Reading a minibinder's interface with a SnoaL-like protein

The binder covers a stretch of beta strands and neighbouring loops on a SnoaL-like domain-containing protein from Sphingomonas. This surface mixes aromatic and aliphatic side chains with acidic and basic ones, and the 70-residue minibinder lays two helices against it. Every complex here is a model, and every binding outcome is a prediction drawn from such models, not a measurement.

Target sequence: MTASTTEGSRAFIAEAFAKWARGEGDVFSLLADDVVWHITGNDPAVSRTHRSRQALLDAAAVPLRERLAAPLKPEVKHIWADGDDVIVQWDGTAPFPDGTQYRNTYLWILTVCGSRIVEVTAFLDIPTFKAALARPRP

Starting binder: QDISNMTKKEAFAGYKKNFPILIGLEEQVFAIEDAGKDKEKAGKARIAELEAQMKPVREEIDKYLAVLLN

Each variant is compared with the parent, the best design up to that point. Substitutions are always in the binder.

1. Does predicted binding rise after F12M/F30L/R58K? On the first helix, Phe12 rests against target Trp80, Asp82, Asp85, Ile87 and Ile109, and Phe30 against target Pro44, Ser47 and Arg48. On the second, Arg58 hydrogen-bonds to target Asn42. No, it falls sharply, and the parent stays. The variant cannot be placed reliably, so the cause is unclear, though removing two rings at once may cost too much packing.

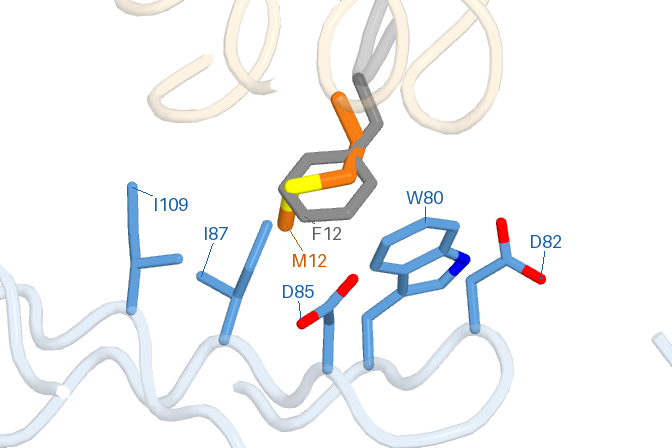
F12M beside target Trp80, Asp82, Asp85, Ile87 and Ile109, with the old side chain gray, the new one orange and target residues blue. The close-ups each come from a single predicted structure, whose polar contacts are dashed; some don't hold up in repeat predictions, and the text doesn't count them.

2. Is K16R/E26Q/R58N tolerated without loss of predicted affinity? Lys16 only grazes target Asp85, Glu26 only grazes target Gly41, and Arg58 bonds to target Asn42. Yes, and modelled affinity even improves, making this the parent. Arg16 forms salt bridges with target Asp85 and Glu119 and a hydrogen bond to Thr111. Gln26, whose amide can both donate and accept, bonds to the target's Gly41 backbone and Asn42. These gains plausibly outweigh Asn58 losing steady contact and some packing lapsing elsewhere.

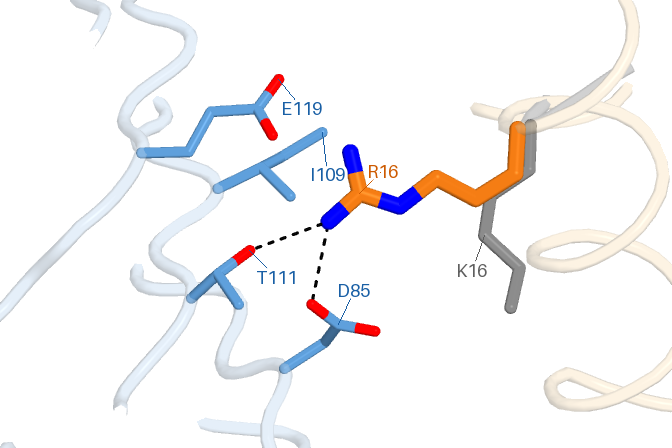
K16R with target Asp85, Ile109, Thr111 and Glu119.

3. Does E10D/F12L/Y15F/R16K enhance, reduce or preserve predicted affinity? Glu10 has no steady partner, Phe12 covers target Trp80, Asp85, Ile87 and Ile109, Tyr15 touches target Ile109, and Arg16 holds its new polar links. It enhances predicted affinity and becomes the parent. Asp10 remains free, Leu12 gives up target Ile109, and the restored Lys16 keeps only target Asp85. Phe15 now reaches target Ile109, Thr121 and Phe123. A ring without a hydroxyl may settle better on this largely nonpolar patch, but no single substitution can be credited.

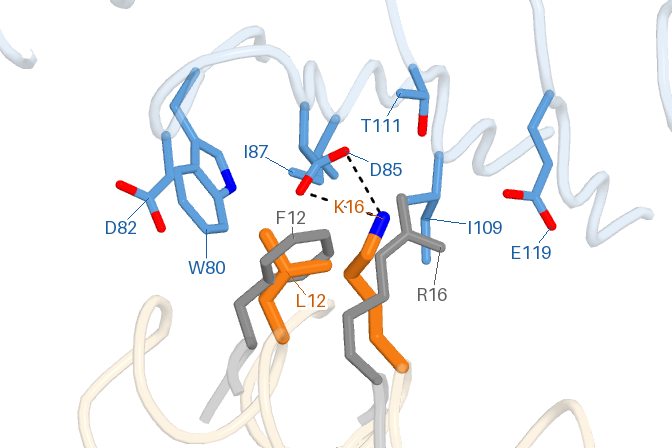
F12L and R16K with target Trp80, Asp85, Ile87, Ile109, Thr111 and Glu119.

4. Does predicted binding rise after L65V? Leu65, on the second helix, leans on target Phe123. Yes, it rises, and Val65 is carried forward. Valine touches the same ring, so the contacts do not explain the gain; perhaps the shorter side chain fits more comfortably.

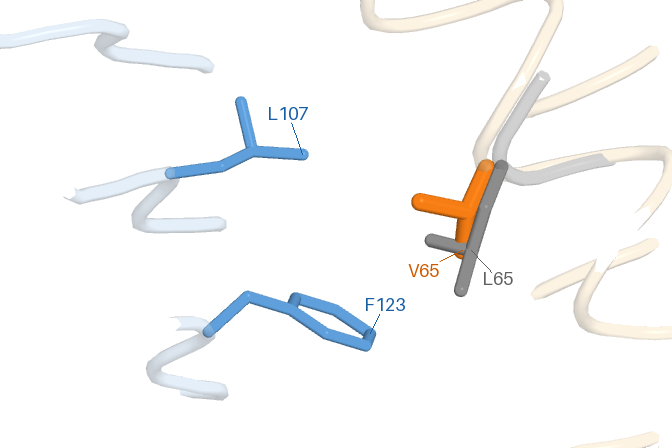
L65V near target Leu107 and Phe123.

5. Is L12F/F15Y/F19R/D34E tolerated without loss of predicted affinity? Leu12 sits on target Trp80, Asp85 and Ile87, Phe15 on target Ile109, Thr121 and Phe123, and Phe19 on target His38, Thr40 and Thr121. Asp34 pairs with target Arg48. No, much of the modelled affinity is lost, and the parent stays. Phe12 regains target Ile109, but Tyr15 leaves target Phe123, Arg19 turns toward target Glu119, and Glu34 loses its salt bridge. Binder Gln26 also trades its loop partners for target His38 and Ile39, suggesting a shifted helix that new polar bonds cannot make up for.

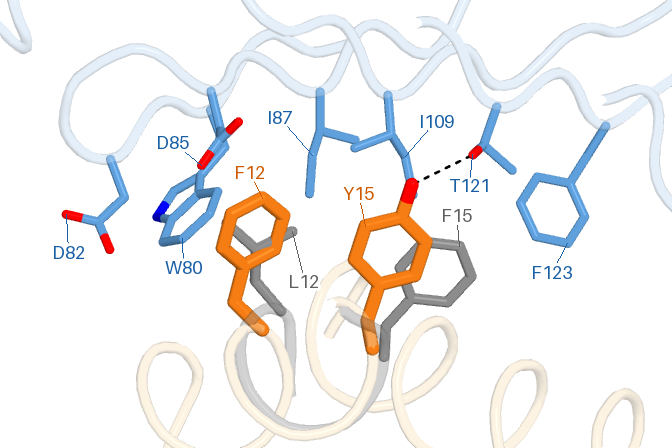
L12F and F15Y with target Trp80, Ile87, Ile109, Thr121 and Phe123.

6. Does K8V/F19Y/E27Q enhance, reduce or preserve predicted affinity? Lys8 lies against target Trp80, Phe19 covers target His38, Thr40 and Thr121, and Glu27 pairs with target Arg51. It greatly reduces predicted affinity and is set aside. No dependable binding arrangement emerges. Shortening residue 8, adding a hydroxyl at 19 or neutralising residue 27 could each contribute.

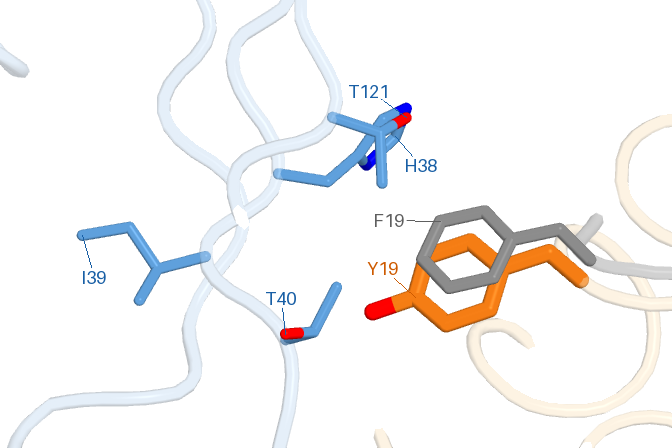
F19Y near target His38, Ile39, Thr40 and Thr121.

7. Does predicted binding rise after K9M/L12R/I23L? Lys9 forms a salt bridge with target Asp82, Leu12 sits on target Trp80, Asp85 and Ile87, and Ile23 touches target His38. No, it falls steeply, leaving the parent in place. Met9 still touches Asp82 but cannot pair with its charge, and Leu23 keeps His38. Arg12 bridges to target Asp82 and Asp85 while abandoning Trp80 and Ile87. Exposed salt bridges are probably a poor exchange for that hydrophobic packing.

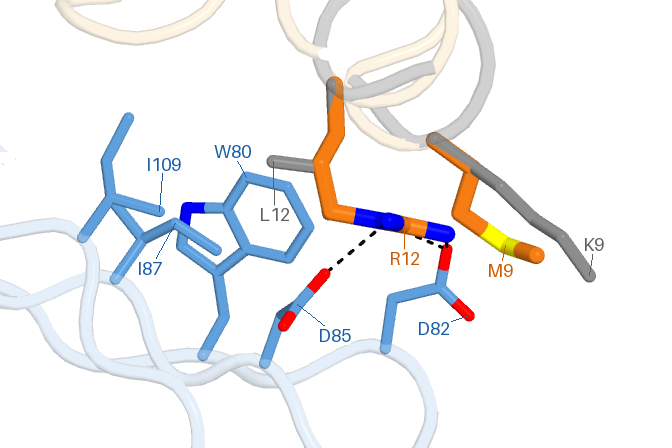
L12R and K9M with target Trp80, Asp82, Asp85 and Ile87.

8. Is L12Y/E27L/F30A tolerated without loss of predicted affinity? Leu12 occupies the patch around target Trp80, Glu27 pairs with target Arg51, and Phe30 rests on target Pro44 and Arg48. No, the predicted loss is large, and the parent stays. The variant's placement is uncertain. Leucine cannot form a salt bridge and alanine offers little surface, so the hold on the loops may weaken.

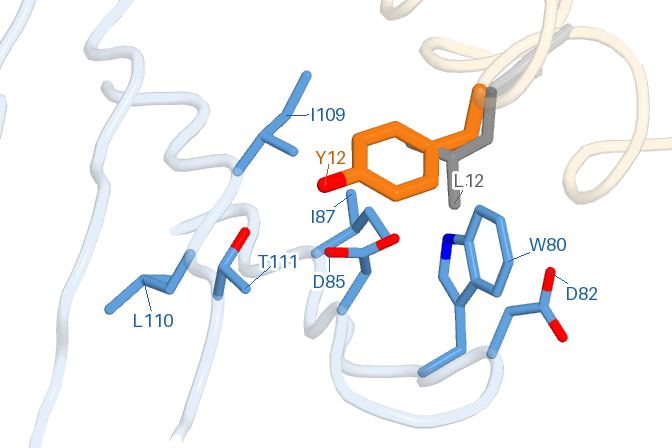
L12Y, with the variant laid onto the earlier design's pose, near target Trp80, Asp85, Ile87 and Ile109.

9. Does K8L/L12M/K16E/F19M enhance, reduce or preserve predicted affinity? Lys8 and Leu12 share target Trp80, Lys16 pairs with target Asp85, and Phe19 covers target His38, Thr40 and Thr121. It strongly reduces predicted affinity and is dropped. The model finds no convincing fit. Repulsion between Glu16 and target Asp85 is one possible cause among several.

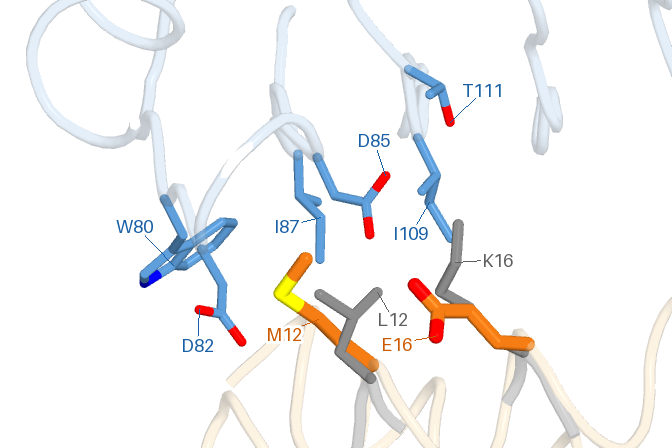
L12M and K16E near target Trp80, Asp82, Asp85 and Ile87.

10. Does predicted binding rise after L12V/F15G/E33Y? Leu12 and Phe15 cover the strands from target Trp80 across to Phe123, while Glu33 just brushes target Pro44. No, it falls a long way, and the parent stays. No trustworthy complex results. Valine has less reach, and glycine both removes a ring and tends to destabilise helices, so the central packing probably suffers.

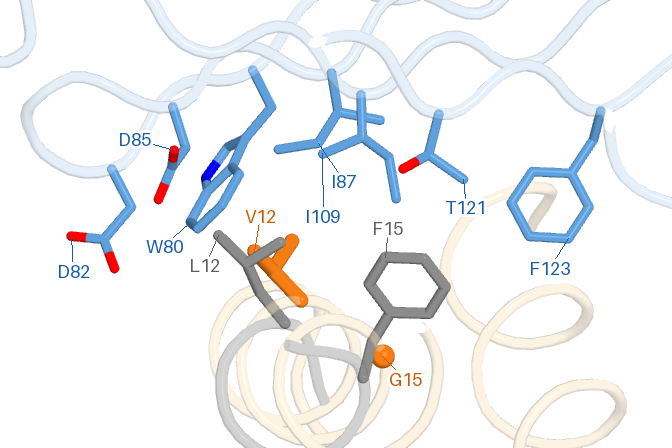
L12V and F15G near target Trp80, Ile87, Ile109, Thr121 and Phe123.

11. Is F19W tolerated without loss of predicted affinity? Phe19 lies on target His38, Thr40 and Thr121. Yes, with modelled affinity about unchanged, so the parent is kept. Trp19 retains these partners and adds a hydrogen bond to His38. The site seems to have room for a larger ring without rewarding it.

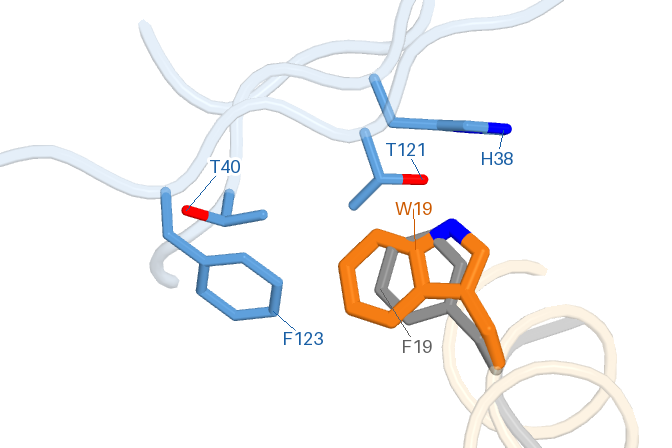
F19W with target His38, Thr40, Thr121 and Phe123.

12. Does E27D/F30Q/V65W/L69T enhance, reduce or preserve predicted affinity? Glu27 pairs with target Arg51, Phe30 rests on target Pro44 and Arg48, Val65 meets target Phe123, and Leu69 meets target Gln89 and Leu107. It reduces predicted affinity substantially and is not kept. Asp27 retains its salt bridge, and both it and Gln30 bond to target Thr49, but Gln30 leaves Pro44. Trp65 spreads onto target Gln89 and Thr105, while Thr69 hardly reaches the surface. Binder Lys8 and Lys9 also lose packing, so the bulky tryptophan may be tilting the binder.

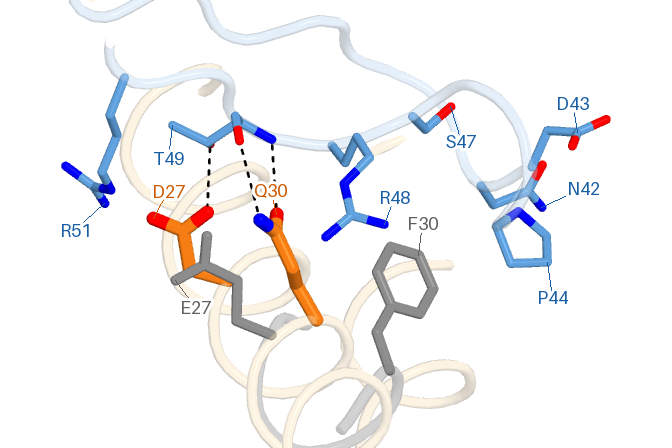
F30Q and E27D with target Pro44, Arg48, Thr49 and Arg51.

13. Does predicted binding rise after K8L/F19Y/F30N? Lys8 touches target Trp80, Phe19 covers target His38, Thr40 and Thr121, and Phe30 rests on target Pro44 and Arg48. No, it falls heavily, and the parent stays. Leu8 keeps Trp80, but Tyr19 holds only His38 and Asn30 merely skims Arg48. Binder Gln26 loses its loop hydrogen bonds too. A loosened grip around the loops is a likely cause, despite small gains on the strands.

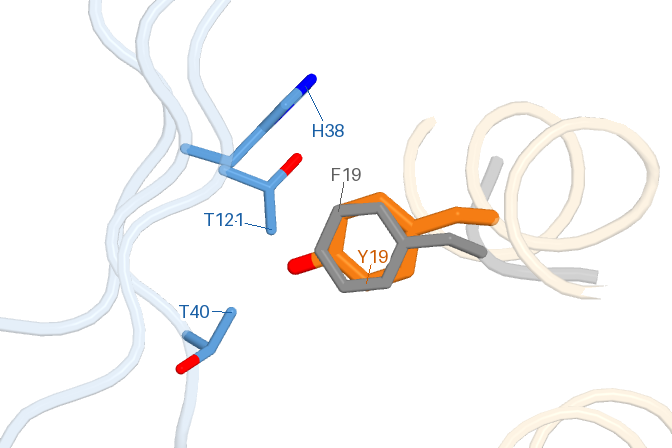
F19Y with target His38, Thr40 and Thr121.

14. Is I23V tolerated without loss of predicted affinity? Ile23 sits against target His38. Yes, modelled affinity stays about level, and the parent is retained. Val23 still reaches His38, and binder Lys16 picks up a hydrogen bond to target Thr111. Isoleucine's extra carbon appears dispensable.

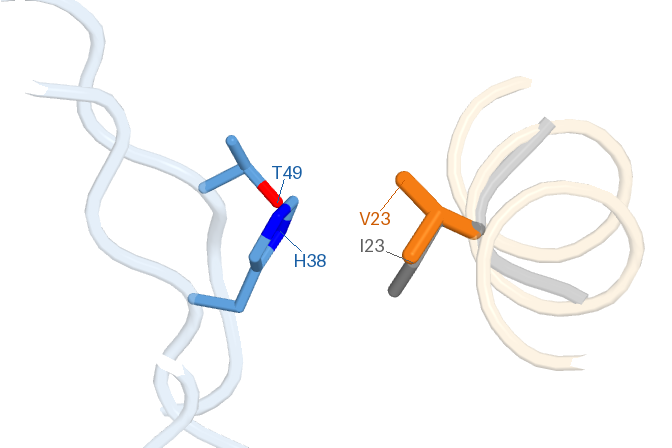
I23V near target His38 and Thr49.

15. Does E33Y enhance, reduce or preserve predicted affinity? Glu33 has only a glancing contact with target Pro44. It roughly preserves predicted affinity, and the parent stays. Tyr33 finds no lasting partner, although binder Phe30 now touches target Asn42. This position probably lies too far out to matter much.

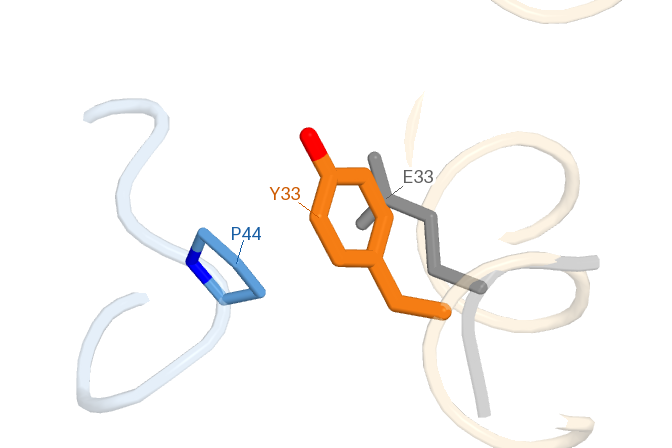
E33Y near target Pro44.

16. Does predicted binding rise after F30Y? Phe30 rests on target Pro44 and Arg48. No, it stays essentially flat, so the parent remains. Tyr30 preserves both contacts and bonds to the backbone of target Ser47. That bond may simply replace one to water, leaving the ring to do the work.

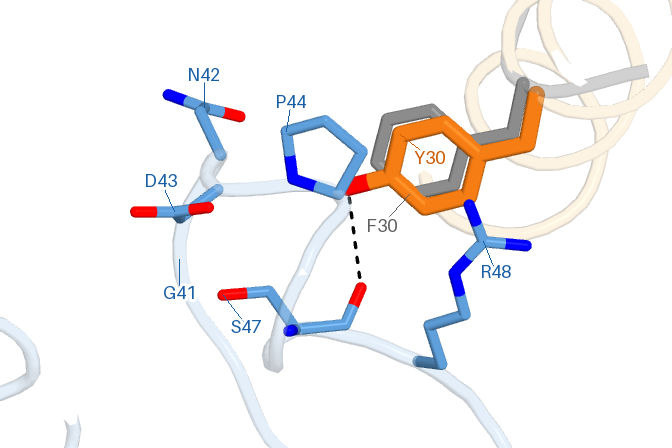
F30Y with target Pro44, Ser47 and Arg48.

17. Is F30K tolerated without loss of predicted affinity? The ring of Phe30 lies against target Pro44 and Arg48. No, modelled affinity drops sharply, and the parent stays. Lys30 makes no steady contact, and binder Gln26 loses its bond to target Gly41. This lone substitution suggests that the site needs ring packing, dislikes a positive charge beside Arg48, or both.

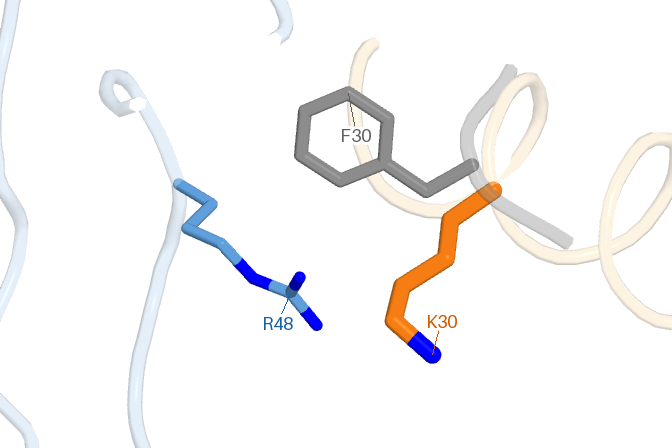
F30K near target Arg48, with the old binder laid onto the new pose.

The best design overall is variant 4, which differs from the start by E10D/F12L/Y15F/E26Q/R58N/L65V. Its interface is modelled with confidence, and it is predicted to bind far better than the starting design.

Final binder: QDISNMTKKDALAGFKKNFPILIGLQEQVFAIEDAGKDKEKAGKARIAELEAQMKPVNEEIDKYVAVLLN

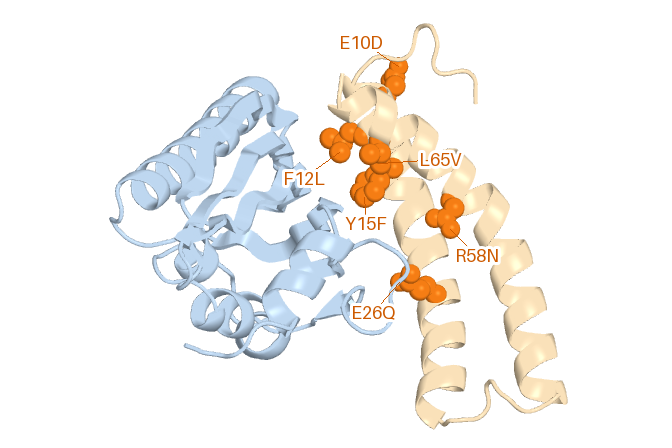
The whole final complex, with the target pale blue, the binder pale orange and side chains that differ from the start as orange spheres.

On this target, the predictions favor hydrophobic cover across the strands: binder Leu12 on target Trp80 and Ile87, Phe15 on target Ile109, Thr121 and Phe123, and phenylalanine or tryptophan at 19 on target His38 and Thr40. From the second helix, valine is preferred to leucine at 65, while Leu68 covers target Trp80 and Leu69 target Gln89 and Leu107. At the loops, they favor phenylalanine or tyrosine at binder position 30, with Gln26 bonding to target Gly41 and Asn42.

Around this core, the favored design matches charges, setting binder Lys9 and Lys16 against target Asp82 and Asp85, and binder Glu27 and Asp34 against target Arg51 and Arg48. Binder position 23 accepts isoleucine or valine, and 33 seems of little consequence.

The clearest thing to avoid is lysine at 30. Arginine at 12 or 19, glycine at 15, tyrosine at 19, an acid at 16 and an uncharged residue at 27 are also suspect, though they appear only alongside other substitutions. In these models, an added hydrogen bond brings little when the ring already packs well, and new polar links generally fail to make up for lost packing.